Editing a nanobody against 7,8-dihydroneopterin aldolase

The target is 7,8-dihydroneopterin aldolase from Alphaproteobacteria: MNKSETIIQQVFLKDFEVICSIGVHKHEKKRPQKLLLNLELNVENIPSFGDKLEFAVCYEEIANKIRSIASRGHMNLIETFAERIVSCCEEDPRIKRIKIVIEKPGVIKGALSAGVTISRDVNQN

The starting nanobody, numbered sequentially like the target, is: QVQLQESGGGLVQPGGSLRLSCSASGSFGSVIEKGWYRQALGKQRELVANIFGAGRTGYIDSVKGRFTISRDNAKNMVYLQMNSLKPEDTAVYFCNAGAFGSPDPFVFEDYWGQGTQVTVSS

All structures and binding outcomes here come from computational prediction, and none has been measured.

The first candidate, F52Y + P105K, is predicted to leave the stability of the complex about unchanged. In the binder's CDR2 loop, F52 rests against target E83 and R84, while tyrosine keeps only the E83 contact. In CDR3, lysine at 105 just grazes target K65, as proline does. The starting design remains the template, the design on which new edits are made.

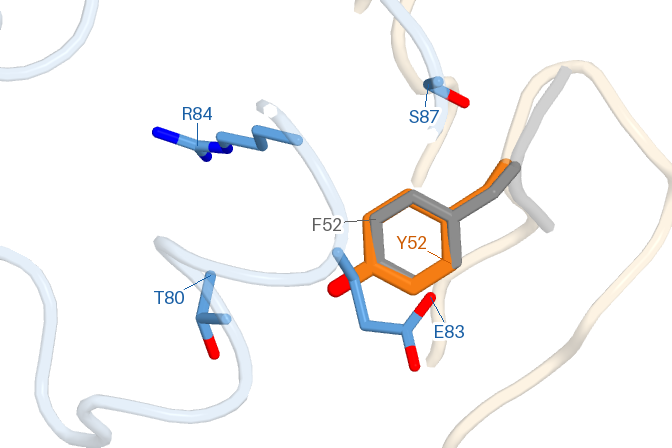
F52Y beside target T80, E83, R84 and S87, with the old side chain in gray, the new one in orange and target residues in blue. Only one of the repeated predictions is pictured each time, with dashes for its possible hydrogen bonds; some don't hold up in repeat predictions, and the text doesn't count them.

F52Y + A54G is predicted to stabilize the complex. Y52 now lies against target E83 and S87. Nearby in CDR2, A54 hardly reaches target E90, but glycine forms a backbone hydrogen bond to it. Binder R56 also gains contact with target V86 and a hydrogen bond to the E83 backbone. Glycine's flexibility may let the loop settle closer, although neither edit is tested alone. Both enter the template.

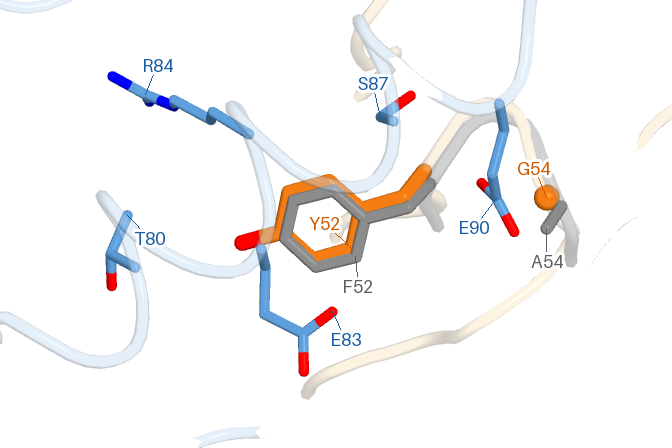
F52Y + A54G with target T80, E83, R84, S87 and E90.

With Y52E + D110G, the nanobody is expected to be a much weaker binder, and the edits are dropped. No reliable bound structure emerges, so only the old contacts offer clues. Glutamate at 52 would put a negative charge beside target E83, a plausible source of repulsion. D110, in CDR3, has only a marginal contact with target R72 to lose.

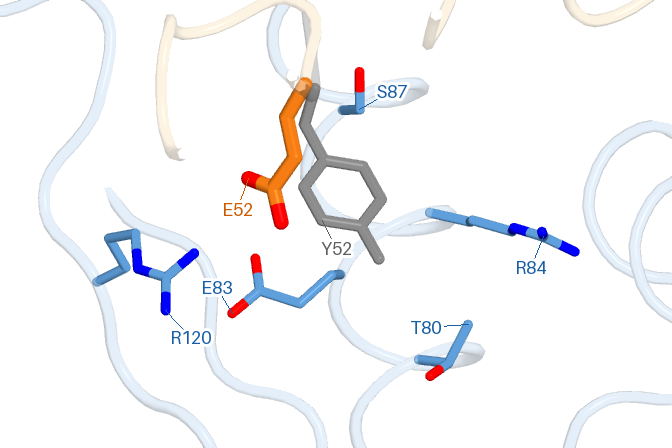
Y52E laid onto the template's pose, near target T80, E83, R84, S87 and R120.

V107H + F108E is predicted to destabilize the complex severely, leaving the binder's placement uncertain. In the template, V107 merely brushes target S68, whereas F108 lies across target S68, I69 and R72 and makes backbone hydrogen bonds to S68 and R72. Glutamate might seem a good partner for arginine, but it probably cannot replace a ring covering the hydrophobic I69. Neither CDR3 edit is kept.

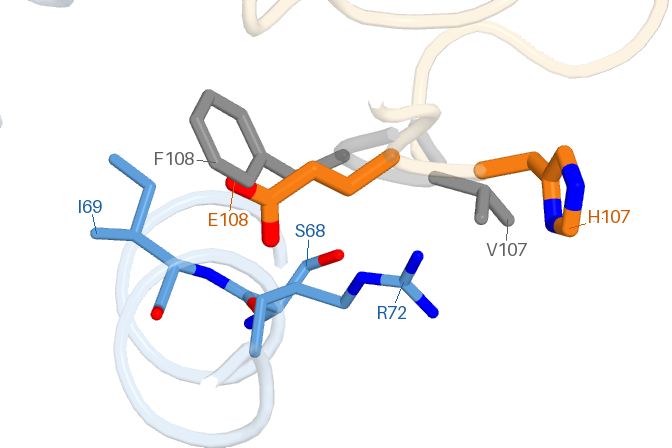
V107H + F108E overlaid on the template's pose, with target S68, I69 and R72.

S30N + P105Y is expected to bind about as well as the template, which stays. In CDR1, S30 hydrogen-bonds to target E91, and asparagine turns that into a simple packing contact. Y105 finds no lasting partner, and binder R56 loses its contacts with target V86 and the E83 backbone. These interactions appear to be dispensable here.

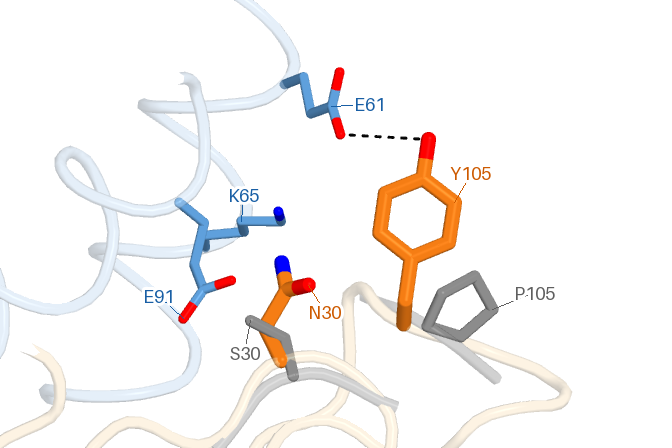
S30N + P105Y with target E61, K65 and E91.

A far weaker binder is expected from S30K + E33W, which has no dependable pose and is set aside. Lysine at 30 could in principle pair with target E91. However, tryptophan removes the salt bridge between binder E33 and target R84 and adds a bulky ring to CDR1. That is a likely cost, though the two edits cannot be separated.

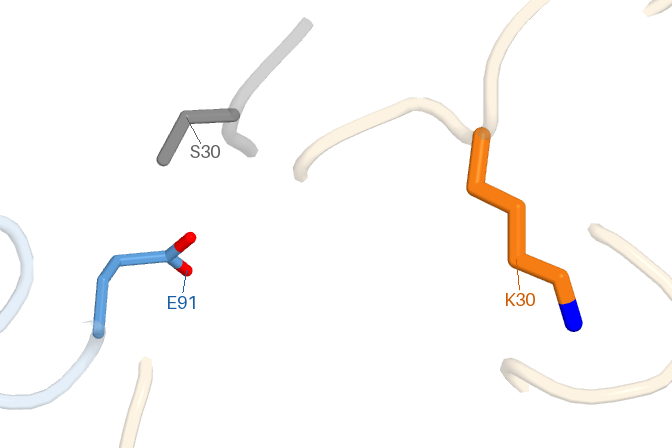
S30K placed on the template's pose, next to target E91.

F100Q + F108W is predicted to destabilize the complex and is not kept. In CDR3, F100 touches target K65, I69 and C88, while glutamine retains only K65. W108 preserves the old ring's packing, reaches target R84 and shifts its backbone hydrogen bonding to S71. Binder Y37 gains a hydrogen bond to target R72, but binder I32 loses packing against target S87 and C88, as does binder F106 against target E61. The new contacts apparently do not repay the lost packing.

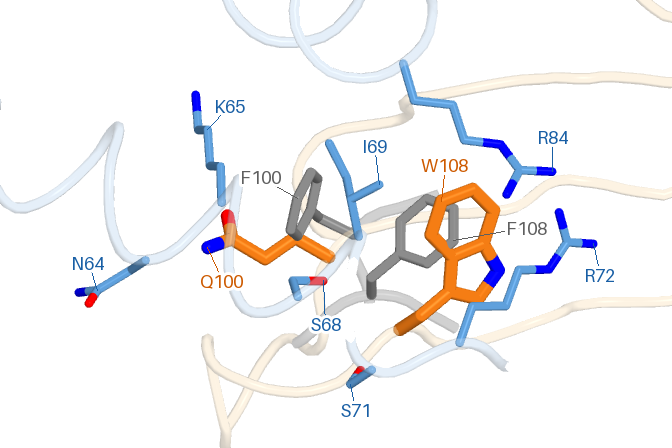
F100Q + F108W among target N64, K65, S68, I69, S71, R72 and R84.

Predicted stability hardly moves with Y52R + D110Q, so the template stands. R52 leans on target E83 without forming a salt bridge and gives up S87. Position 110 trades a faint contact with target R72 for one with R84. Binder E33 and F108 gain packing on R84, while binder R56 loses target V86 and the E83 backbone bond, so gains and losses may cancel.

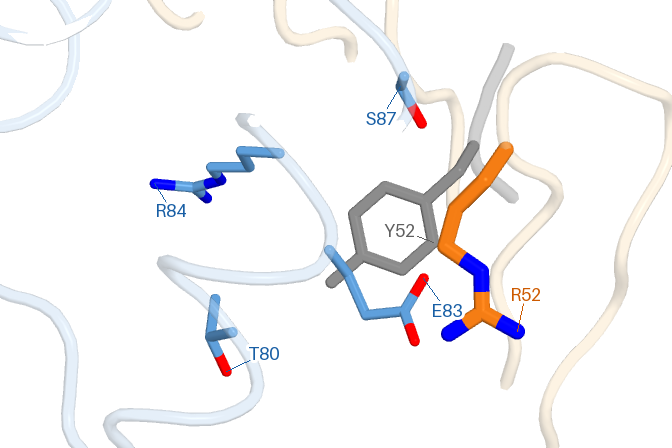
Y52R with target T80, E83, R84 and S87.

Y52R + R56I is expected to be a much weaker binder and is discarded, with no trustworthy pose. The template's R56 forms salt bridges with target E83 and E90 and lies against V86 and R120. Isoleucine would relieve the like-charge approach to R120, but it cannot pair with either glutamate. Since R52 is tolerated in the previous candidate, losing R56 is the likelier cause.

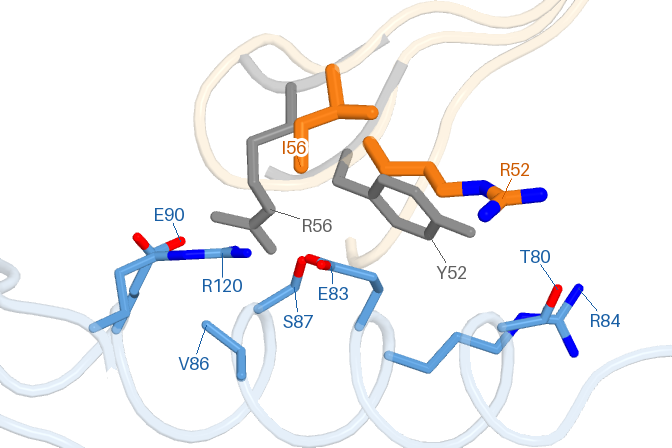
Y52R + R56I with target T80, E83, R84, V86, S87, E90 and R120.

G98L + F106E is predicted to stabilize the complex, and both CDR3 edits join the template. G98 has no consistent target contact, whereas leucine reaches target R84, whose long side chain offers a surface for nonpolar packing. E106 gives up phenylalanine's contacts with target E61 and K65 and only skims S68. Binder F100 gains contact with S68, as binder F108 loses its backbone bond there. The added leucine may outweigh the missing ring.

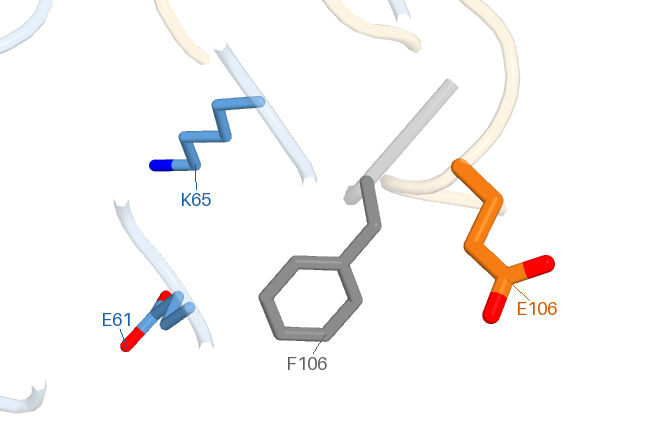
F106E beside target E61 and K65.

E106F + D110G is expected to be a stronger binder and becomes the template. The restored F106 settles against target E61, N64 and K65 and makes a backbone hydrogen bond to S68. G110, like aspartate, scarcely meets target R72, and binder L98 loses its contact with target R84. The recovered packing suggests that a ring suits 106 better than a negative charge, though glycine at 110 may also help the loop.

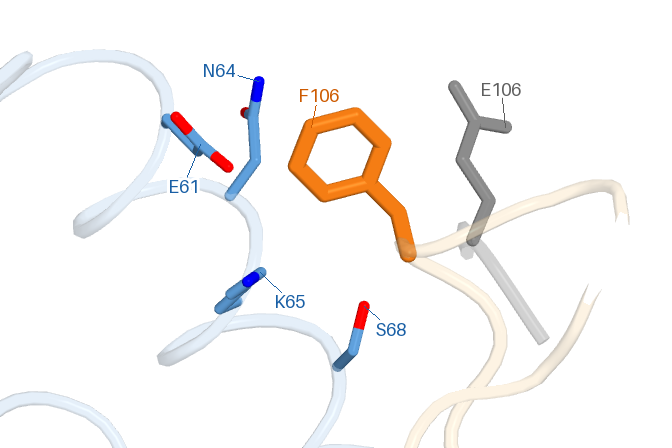
E106F with target E61, N64, K65 and S68.

For G101N + P105K, the prediction is little change in stability, and the template is retained. Neither glycine nor asparagine at 101 holds on to the target. K105 replaces proline's glancing contact with target K65 with a salt bridge to target E61. It looks favorable, but exposed charge pairs compete with water and often yield little.

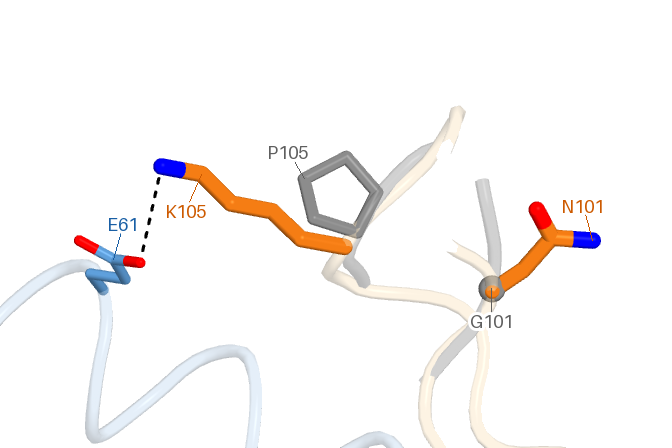
G101N + P105K with target E61.

Y52M + F100G is predicted to destabilize the complex greatly and is dropped. M52 touches target R84 and S87 in addition to tyrosine's E83, but glycine at 100 abandons target K65, S68 and I69. Binder L98 and F108 pick up contacts, while binder G54 and F106 lose backbone hydrogen bonds and I32 loses packing on target S87. Removing the F100 ring plausibly leaves a gap that unsettles the wider interface.

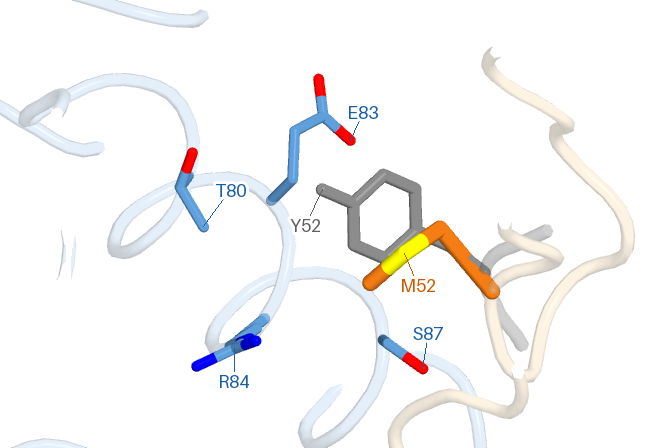
Y52M near target T80, E83, R84 and S87.

S30N + F100L is expected to give a far weaker binder, one that cannot be placed with confidence, so the template holds. The edits alter S30, which bonds to target E91, and F100, which covers target K65, S68 and I69. S30N is tolerated in an earlier candidate, which points toward F100L. Hydrophobicity alone may not suffice at 100 without the ring's size and flat shape.

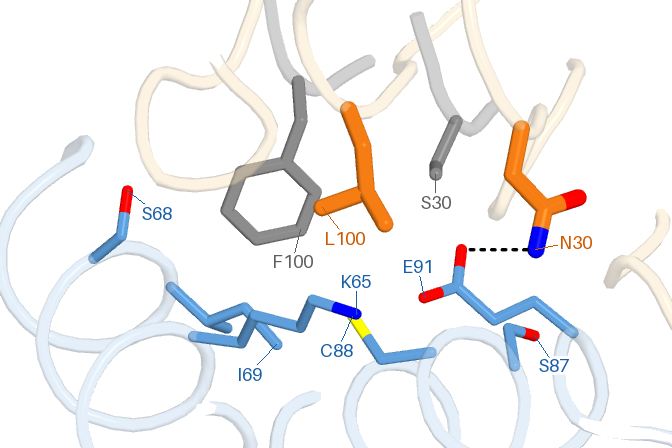
S30N + F100L with target K65, S68, I69, S87, C88 and E91.

The pair E33M + G110P is predicted to destabilize the complex sharply and is left behind, without a credible bound structure. Methionine cannot maintain the salt bridge to target R84, and proline restricts the CDR3 backbone at a position that only grazes target R72. Either could be responsible, although this is again a large loss when binder E33 is replaced.

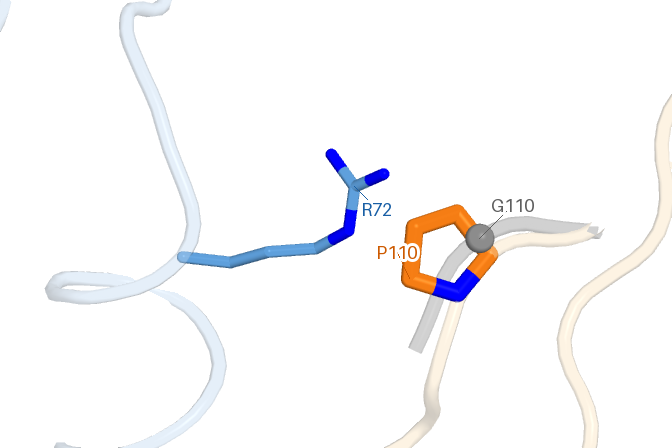
G110P superimposed on the template's pose, beside target R72.

Y52F + L98G restores two starting residues and is expected to be a weaker binder. F52 meets target T80 and R84 as well as tyrosine's E83, while glycine loses the contact that L98 makes with target R72 in this template. Binder F100 gains target C88, and binder F108 regains its backbone bond to target S68. A decline despite these gains suggests that leucine is useful, though tyrosine may also contribute. Both Y52 and L98 stay.

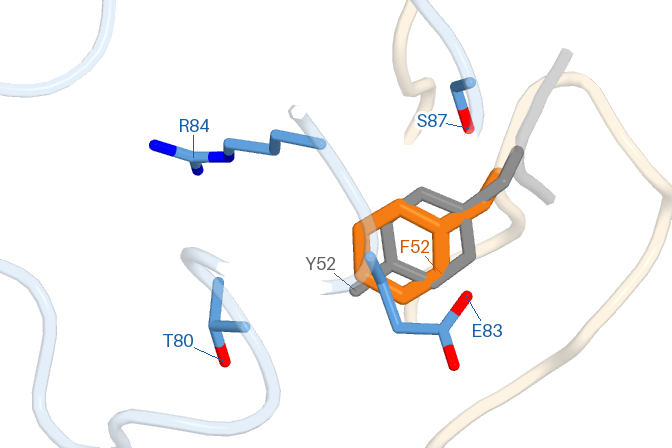
Y52F with target T80, E83, R84 and S87.

Much weaker binding is expected from Y52L + G54Y, which yields no convincing pose and is not adopted. Leucine replaces the ring resting on target E83, and tyrosine adds bulk where the binder's backbone bonds to target E90. Position 52 has accepted different side chains, so crowding or lost flexibility at 54 is a reasonable guess.

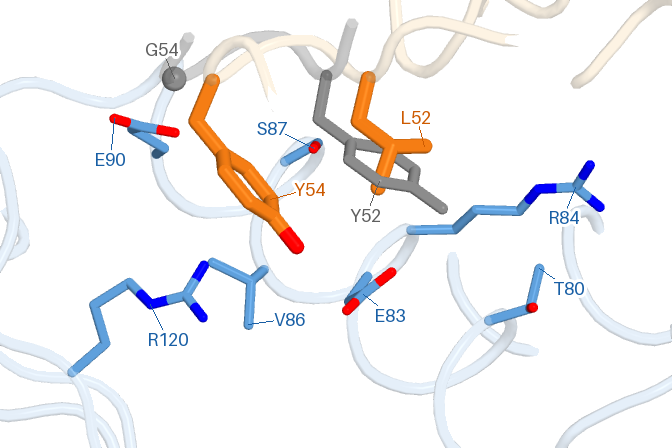
Y52L + G54Y among target T80, E83, R84, V86, S87, E90 and R120.

P103E + P105K is predicted to stabilize the complex, and both edits are kept. Where P105 only brushes target K65, lysine lies against target E61 and forms a salt bridge with it. Binder Y52 also regains target S87. Position 103 has no persistent target contact before or after. The same salt bridge brings no clear gain alongside G101N, so contacts do not fully explain the result. Replacing both prolines may let CDR3 fit better.

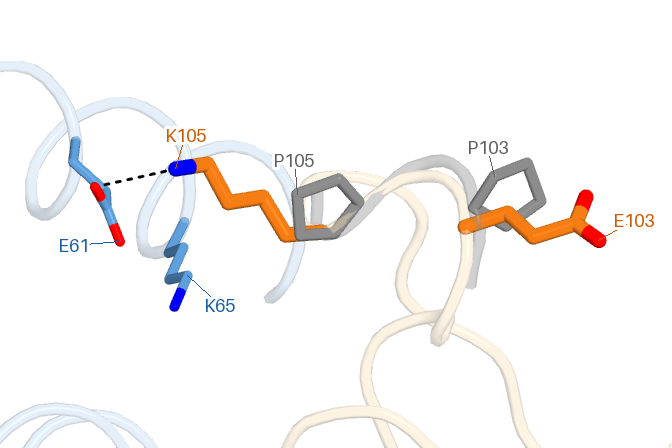
P103E + P105K with target E61 and K65.

That candidate is the best overall and is expected to be a much stronger binder than the starting nanobody. It carries F52Y + A54G + G98L + P103E + P105K + D110G, and its sequence is: QVQLQESGGGLVQPGGSLRLSCSASGSFGSVIEKGWYRQALGKQRELVANIYGGGRTGYIDSVKGRFTISRDNAKNMVYLQMNSLKPEDTAVYFCNALAFGSEDKFVFEGYWGQGTQVTVSS

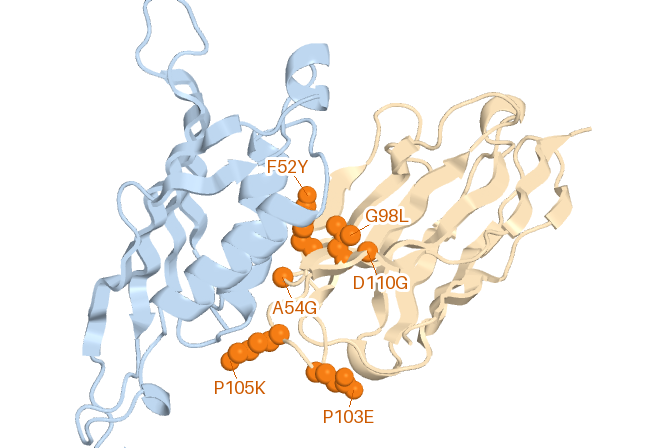
The final complex, with the target in pale blue, the binder in pale orange and side chains that differ from the start as orange spheres.

The predictions favor a binder that covers the target's helical stretch from E61 to R72 with aromatic rings. Binder F100 and F108 share target S68 and I69, and F106 extends the cover to target E61, N64 and K65. Binder L98 adds nonpolar packing against target R72 and R84, while K105 pairs with target E61, with a gain seen only alongside E103.

Along the target's stretch from E83 to E91, the predictions favor complementary charges and a close backbone fit. Binder E33 pairs with target R84, and binder R56 with target E83. Binder I32 supplies hydrophobic packing on target R84, S87 and C88, and the small G53 and G54 make backbone hydrogen bonds to target S87 and E90. There is some latitude at binder positions 30, 52 and 105.

The edits to avoid are those that remove the rings at binder 100 or 108, erase the charges at 33 or 56, add bulk at 54, or put an acid at 52 beside target E83. Each comes from a paired edit, so its individual cost is an inference, but all appear in candidates expected to be weaker binders.